Designing a minibinder against tubulin-folding cofactor B

A lone tryptophan sits on a strand at this site on rosid tubulin-folding cofactor B, accompanied by lysine-bearing loops and helices with exposed hydrophobic side chains. All structures and binding effects described here were computed, and none has been tested experimentally.

Target sequence: MYNGTFRKFKEKLASQNPSILESKISDHYMEDLCANIKVGDRCEVEPGEKRGVVKFVGRAQSLAPGFWVGVQYDEPLGKHDGMVKGTRYFDCPPLHGAMVRPDKVKVCIE

Starting binder: LLAKIMDNLEDSVDEDDMEEAEIQMLMIYRKYFAGKNVSKEIEKVFDQLNEMLEKGVKKDKKKFKKLLKKLKKLLN

Co-folded model of the target and the binder:
Amino acid sequence: MYNGTFRKFKEKLASQNPSILESKISDHYMEDLCANIKVGDRCEVEPGEKRGVVKFVGRAQSLAPGFWVGVQYDEPLGKHDGMVKGTRYFDCPPLHGAMVRPDKVKVCIE
Amino acid sequence: LLAKIMDNLEDSVDEDDMEEAEIQMLMIYRKYFAGKNVSKEIEKVFDQLNEMLEKGVKKDKKKFKKLLKKLKKLLN
Repeated sequence: MYNGTFRKFKEKLASQNPSILESKISDHYMEDLCANIKVGDRCEVEPGEKRGVVKFVGRAQSLAPGFWVGVQYDEPLGKHDGMVKGTRYFDCPPLHGAMVRPDKVKVCIE
Repeated sequence: LLAKIMDNLEDSVDEDDMEEAEIQMLMIYRKYFAGKNVSKEIEKVFDQLNEMLEKGVKKDKKKFKKLLKKLKKLLN
């Protein structure tokens, strides 16, 4: 019998501030990281330093609470064309689009 | 609403997105476990799902989805 994952999960919940756990499922999750990310910015996305352009910044109800960044990659490294589960967040060529959390996005400032 | 969370959890697992899978599991925990008396069977299934996520589900995605369907039935 191996319960290591569940023990870690419960221990994390028990030892952490409950408001921190609630922040991960809040409509404000990662909002502060979006302050310097604008539609039109060139960026790199982790993992793999995938190059692209920001096409969307905002909440994505079809995915999860909180903030998301939509990216059109320069190469077909993405998952979609800007539509996710019936909701269109942006437009791009097939397999060039991805919705990622803001902490995975590095804006290329110049 | 449970169906949407579980659909997104399956998608997160299919894409190997562990961070999003954790968020979906947290949503299930908050809605169905926190502050509630759940059966030992429900707790065991949830425990197994979390353990599979920690180990990586790449080679066991079918087993993960079968357990998730079982959890969905038990929570309804």

The binder's first helix faced the target's loops, its second ran past target W68 and I25, and its third reached target F6. Each step changed the parent sequence, meaning the best design up to that point.

The first variant, E22A/F33I/L71F, was predicted to bind less well than the parent sequence. Binder E22 had formed a salt bridge with target K12, which alanine cannot do, while binder F33 and L71 had no stable contacts. The variant could not be placed reliably, leaving the cause uncertain.

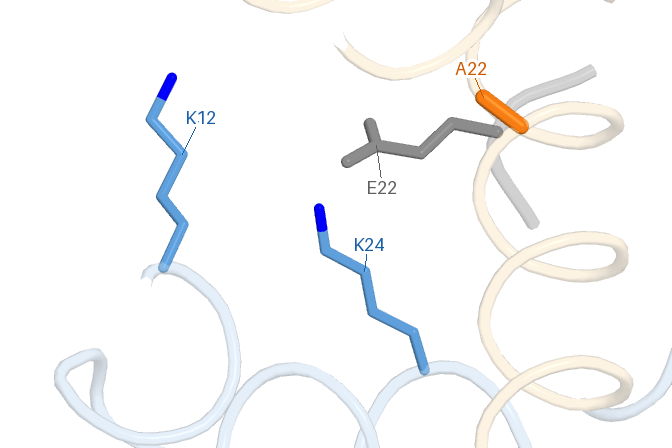
E22A near target K12 and K24, with the old side chain gray, the new one orange and target residues blue. Each close-up shows one of several predicted models, with close polar atoms joined by dashes; only those that persist from model to model count as bonds in the text.

Introducing Q24N and L26P lowered the predicted affinity. In helix 2, Q24 had hydrogen-bonded to the backbone of target L63, and L26 had rested against target K24. No dependable complex emerged; asparagine has less reach, and proline may have disrupted the helix.

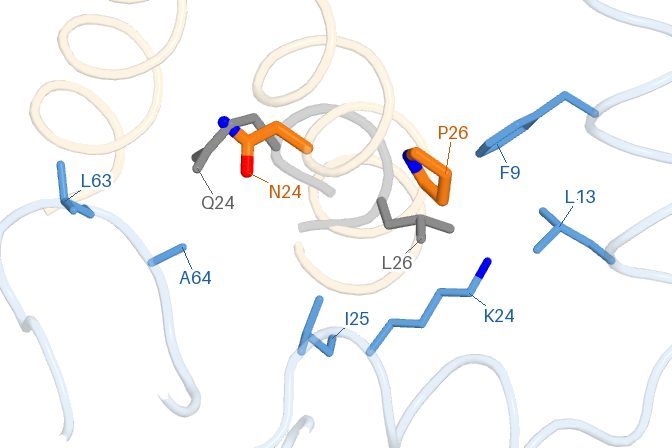
L26P and Q24N, overlaid on the parent's pose, with target K24, I25, L63 and A64.

For the D7E/I23D variant, the computed binding strength shrank. Binder D7 had paired with target K85, and binder I23 had leaned on target Y29. The new arrangement was unresolved, but putting a charge into a hydrophobic contact was plausibly costly.

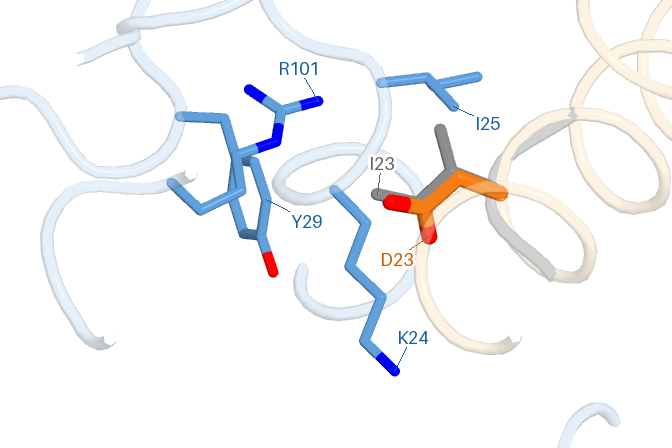
I23D, overlaid on the parent's pose, near target K24, I25 and Y29.

With E15K and E19L, predicted binding went down. Binder E15 and E19 had formed salt bridges with target K79 and K104, respectively, though E19 also lay near the like-charged target D103. The variant found no convincing position, perhaps because both pairings were removed and a lysine would repel K79.

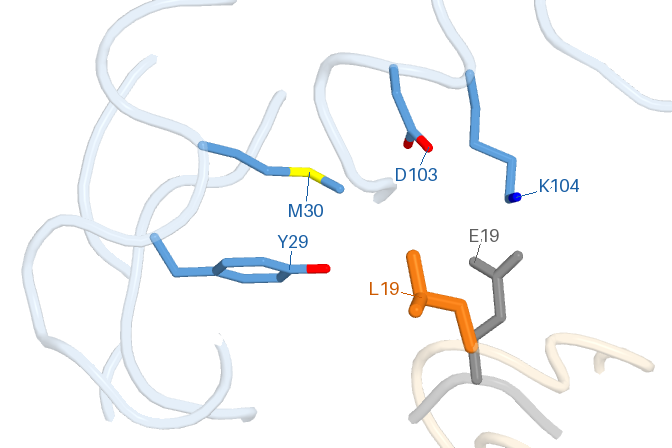
E19L near target Y29, D103 and K104.

Introduced together, K4L, Q24Y and R30K improved the predicted affinity. Binder position 4, previously without stable contacts, now touched target S62 and K85. Y24 exchanged glutamine's bond to target L63 for one to the backbone of target A64, and also lay against that residue. K30 kept arginine's contacts with target E22 and I25. The added contact surface probably helped, and all three changes were carried forward.

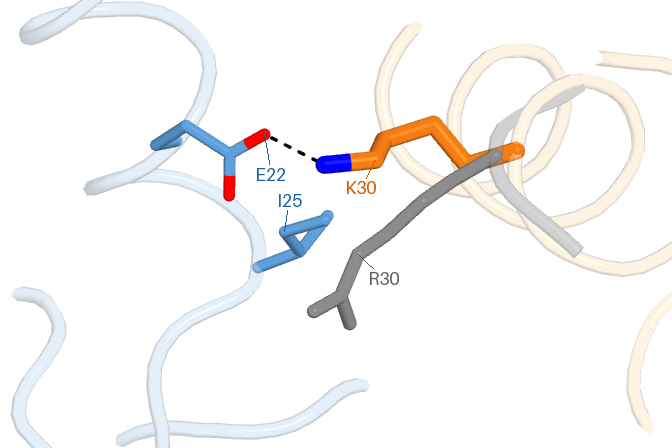
R30K beside target E22 and I25.

The E19Y/E43S variant was predicted to fall far short of the parent sequence. Binder E43 had lain against target T5 and F6, and binder E19 near target D103. Easing that repulsion did not rescue the pair, and without a reliable complex the loss could not be explained.

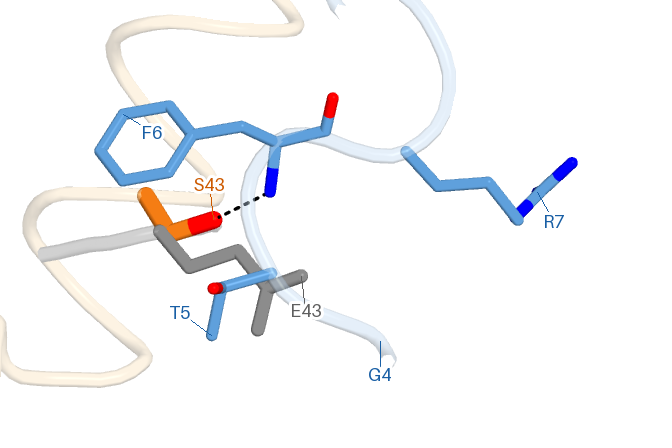
E43S near target T5 and F6.

Introducing E15Y and F33V reduced the modelled affinity. Binder Y15 still touched target K79 but lost the salt bridge, while binder V33 retained phenylalanine's contact with target F6. The missing charge seemed the likelier cause, although some contacts elsewhere also disappeared.

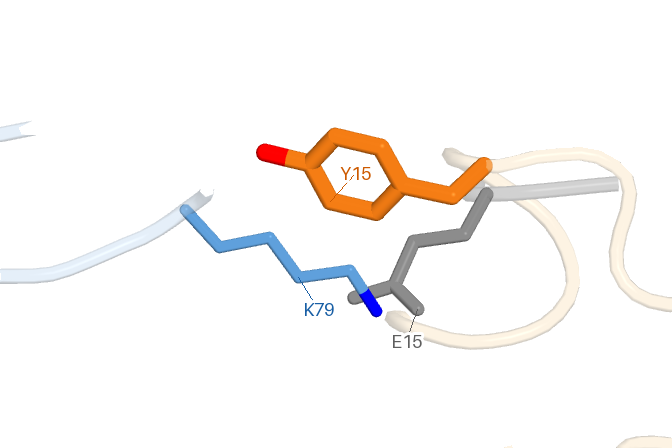
E15Y beside target K79.

For D11Q, E19D and V38M, predicted binding weakened sharply. Binder D11 had paired with target K85, E19 had sat near target D103, and the binder's loop residue V38 had touched target F6. The variant's placement was uncertain, but neutral glutamine could not have preserved the salt bridge.

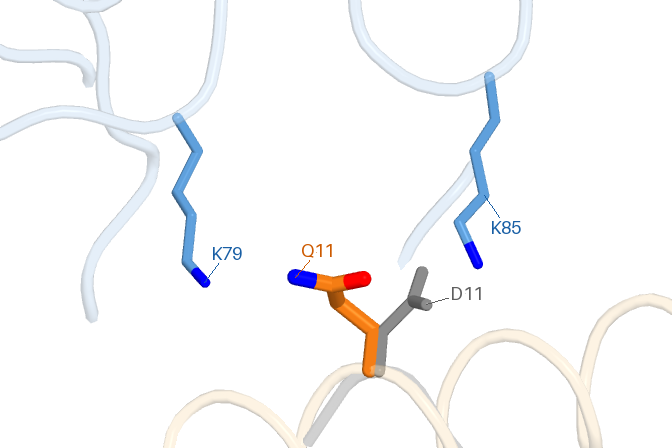
D11Q, overlaid on the parent's pose, near target K79 and K85.

With E15D and L26Y, predicted binding went up. Binder D15 kept the salt bridge to target K79. Y26 retained leucine's contacts with target L13, L21 and I25 and added contact and a hydrogen bond with target E22. A ring with a polar tip appeared to suit this hydrophobic patch edged by an acid. Both changes joined the parent sequence.

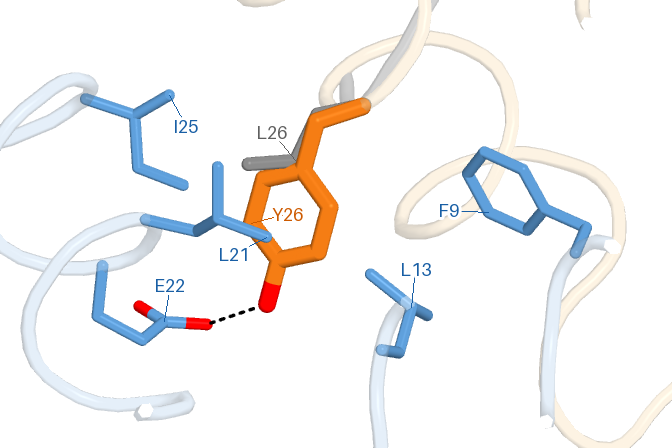
L26Y among target L13, L21, E22 and I25.

Together, Y26L and M27Q compromised the computed affinity. Restoring leucine gave up position 26's contact and hydrogen bond with target E22. Binder Q27 still touched target P65 but lost methionine's contact with target I25, suggesting that a polar amide suited this nonpolar surface less well.

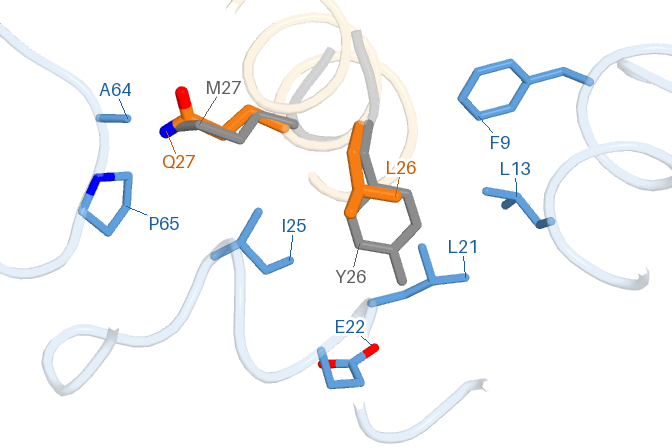
Y26L and M27Q near target L21, E22, I25 and P65.

The D11L/K30A variant was predicted to underperform the parent sequence by a wide margin. Binder D11 and K30 had formed salt bridges with target K85 and E22, respectively. Neither replacement carries a charge, which may explain why no trustworthy complex formed.

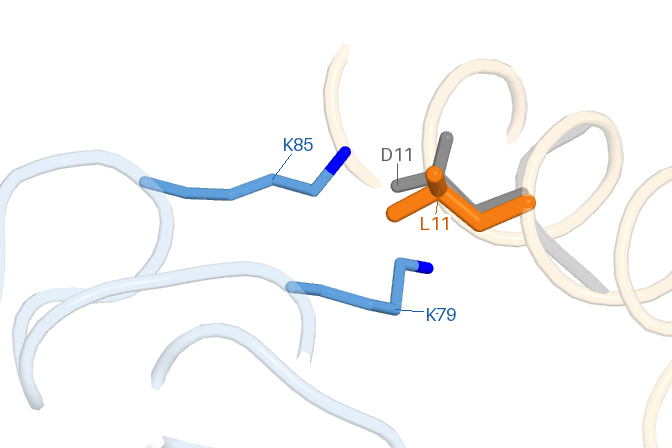
D11L, overlaid on the parent's pose, near target K79 and K85.

Introducing E20D and E43D lowered the expected affinity. Binder D20 kept the salt bridge to target R101 but lost glutamate's contact with target W68, presumably for want of length. Binder D43 still touched target F6, and now touched G4 and bonded to the backbone of T5 and F6, evidently without compensating.

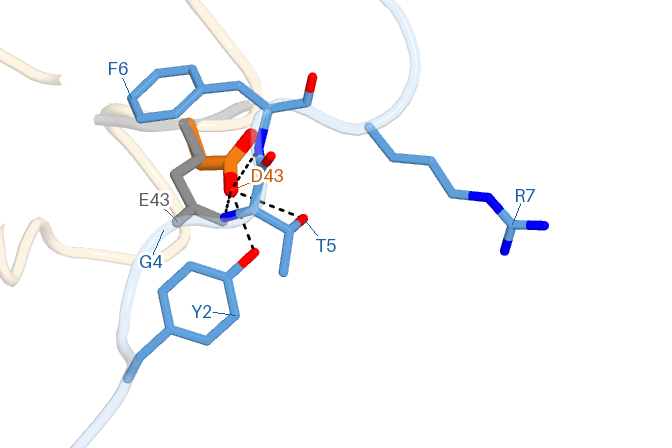
E43D near target G4, T5 and F6.

For D7E, E22Q and Y24N, the modelled strength of binding fell. Binder E7 met target K85 more fully than aspartate had. However, binder Q22 only grazed target K12 and Q16, losing the K12 salt bridge and the contact with target L21. Binder N24 lost tyrosine's hold on target A64. These losses probably outweighed the gain.

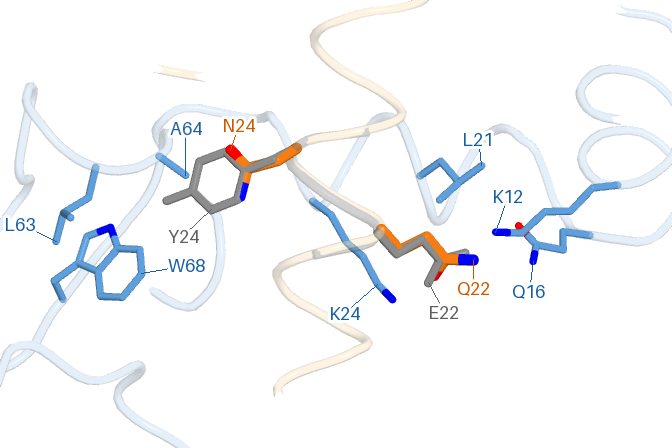
E22Q and Y24N near target K12, Q16, L21 and A64.

With M25F and N50E, computed binding rose. Binder M25 had made no stable contact, whereas F25 lay against target F9. In helix 3, E50 kept asparagine's contact with F9, bonded to its backbone and reached target K8. Fuller coverage of this aromatic residue may have helped, and both changes were retained.

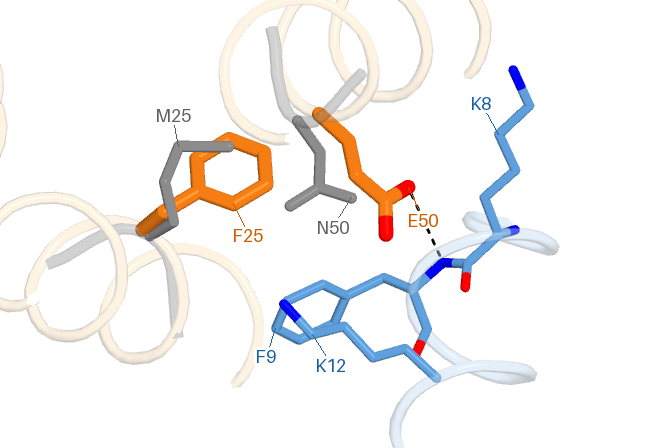
N50E and M25F near target K8, F9 and K12.

Combined, I23L and Y24W severely compromised the predicted affinity. Binder I23 had rested on target K24, and binder Y24 had bonded to target A64. No reliable arrangement emerged; tryptophan's extra bulk and lack of a hydroxyl offered one possible explanation.

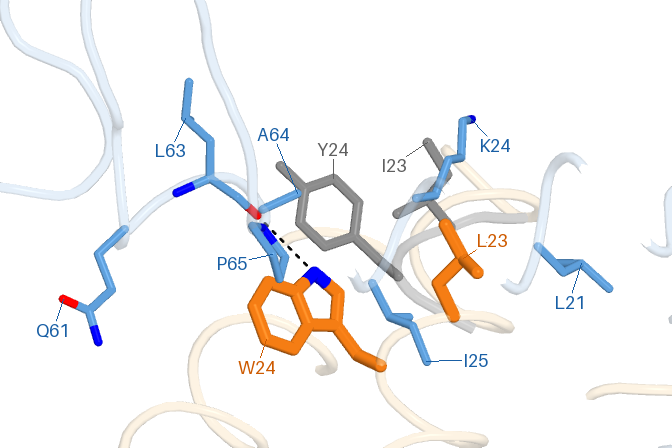
I23L and Y24W near target K24, L63 and A64.

The Y24H/M27A variant's predicted binding trailed the parent sequence badly. Binder H24 lost the hydrogen bond to target A64 and merely brushed L63 and A64. Binder A27 scarcely reached target I25 and lost target P65. Both side chains seemed too short for these contacts.

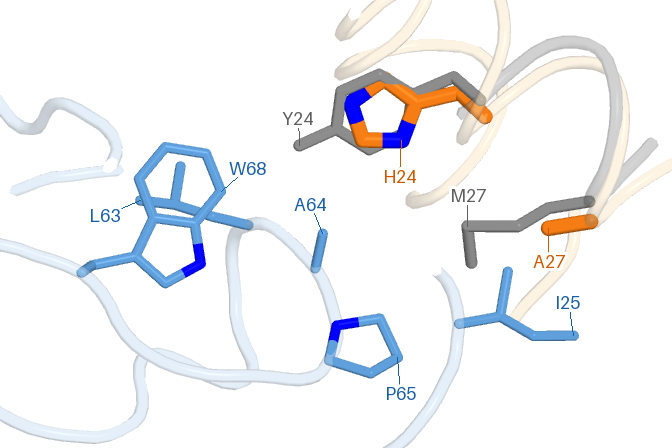
Y24H and M27A near target I25, L63, A64 and P65.

Introducing D7S and E43W raised the predicted affinity. Binder D7 had only skimmed target K85, whereas S7 hydrogen-bonded to it through both backbone and side chain. W43 made no stable contact, giving up glutamate's contacts with target Y2, T5 and F6. Serine thus seemed the likelier contributor, though it was never tested alone. Both changes were kept.

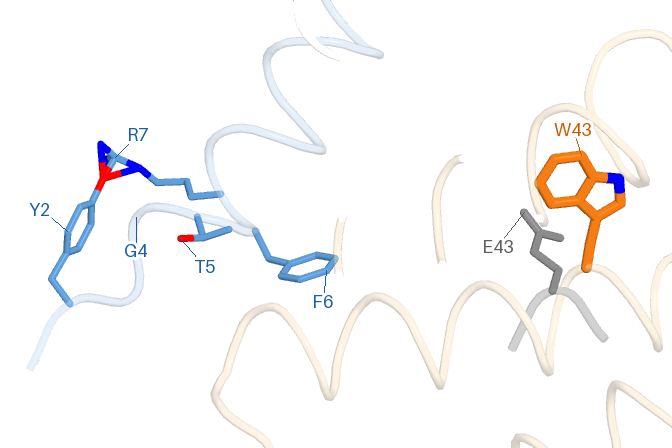
E43W near target Y2, T5 and F6.

For Y24F and E54D, predicted binding dropped steeply. Binder F24 touched target L63 and A64 but lost the hydrogen bond to the A64 backbone. Binder D54 gained a salt bridge with target K12, where glutamate had made no stable contact. This pointed to tyrosine's hydroxyl as important, although the two changes were not separated.

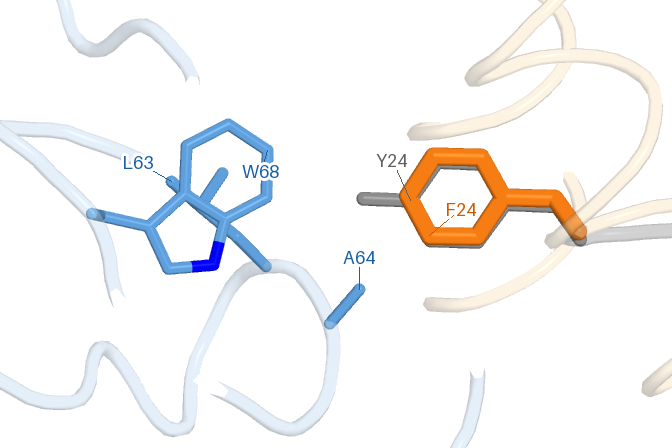
Y24F near target L63, A64 and W68.

The best design combined K4L, D7S, E15D, Q24Y, M25F, L26Y, R30K, E43W and N50E. Its interface was modelled with confidence, and it was predicted to bind far better than the starting binder.

Final binder: LLALIMSNLEDSVDDDDMEEAEIYFYMIYKKYFAGKNVSKEIWKVFDQLEEMLEKGVKKDKKKFKKLLKKLKKLLN

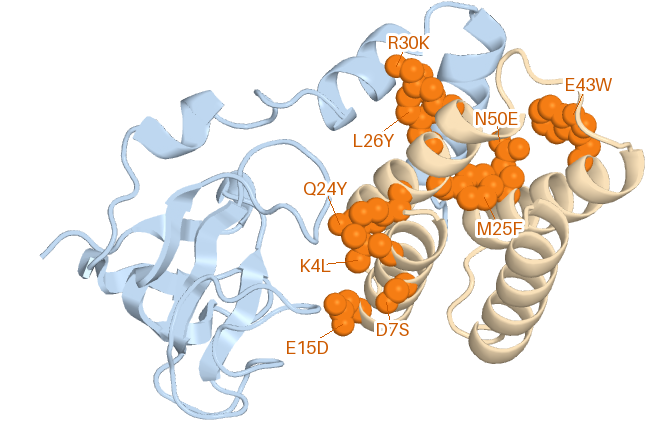
The final complex, with the target pale blue, the binder pale orange and side chains that differ from the start as orange spheres.

The predictions favor an interface carried by the binder's first two helices. In helix 1, they favor L4, S7 and N8 around target K85, with acids at 11 and 15 facing target K85 and K79. In helix 2, they favor tyrosine at 24 for the backbone of target A64, tyrosine at 26 for target L21, E22 and I25, phenylalanine at 25 for target F9, and methionine at 27 for target I25 and P65.

Charged residues complete the pattern: glutamate at 20 to reach target W68 and R101, an acid at 22, finally paired with target K24, and a basic residue at 30 for target E22. The predictions argue against removing these charges, shortening 20 or 27, replacing Y24, or putting proline in helix 2. Because changes always came in groups, each single-position preference remains an inference.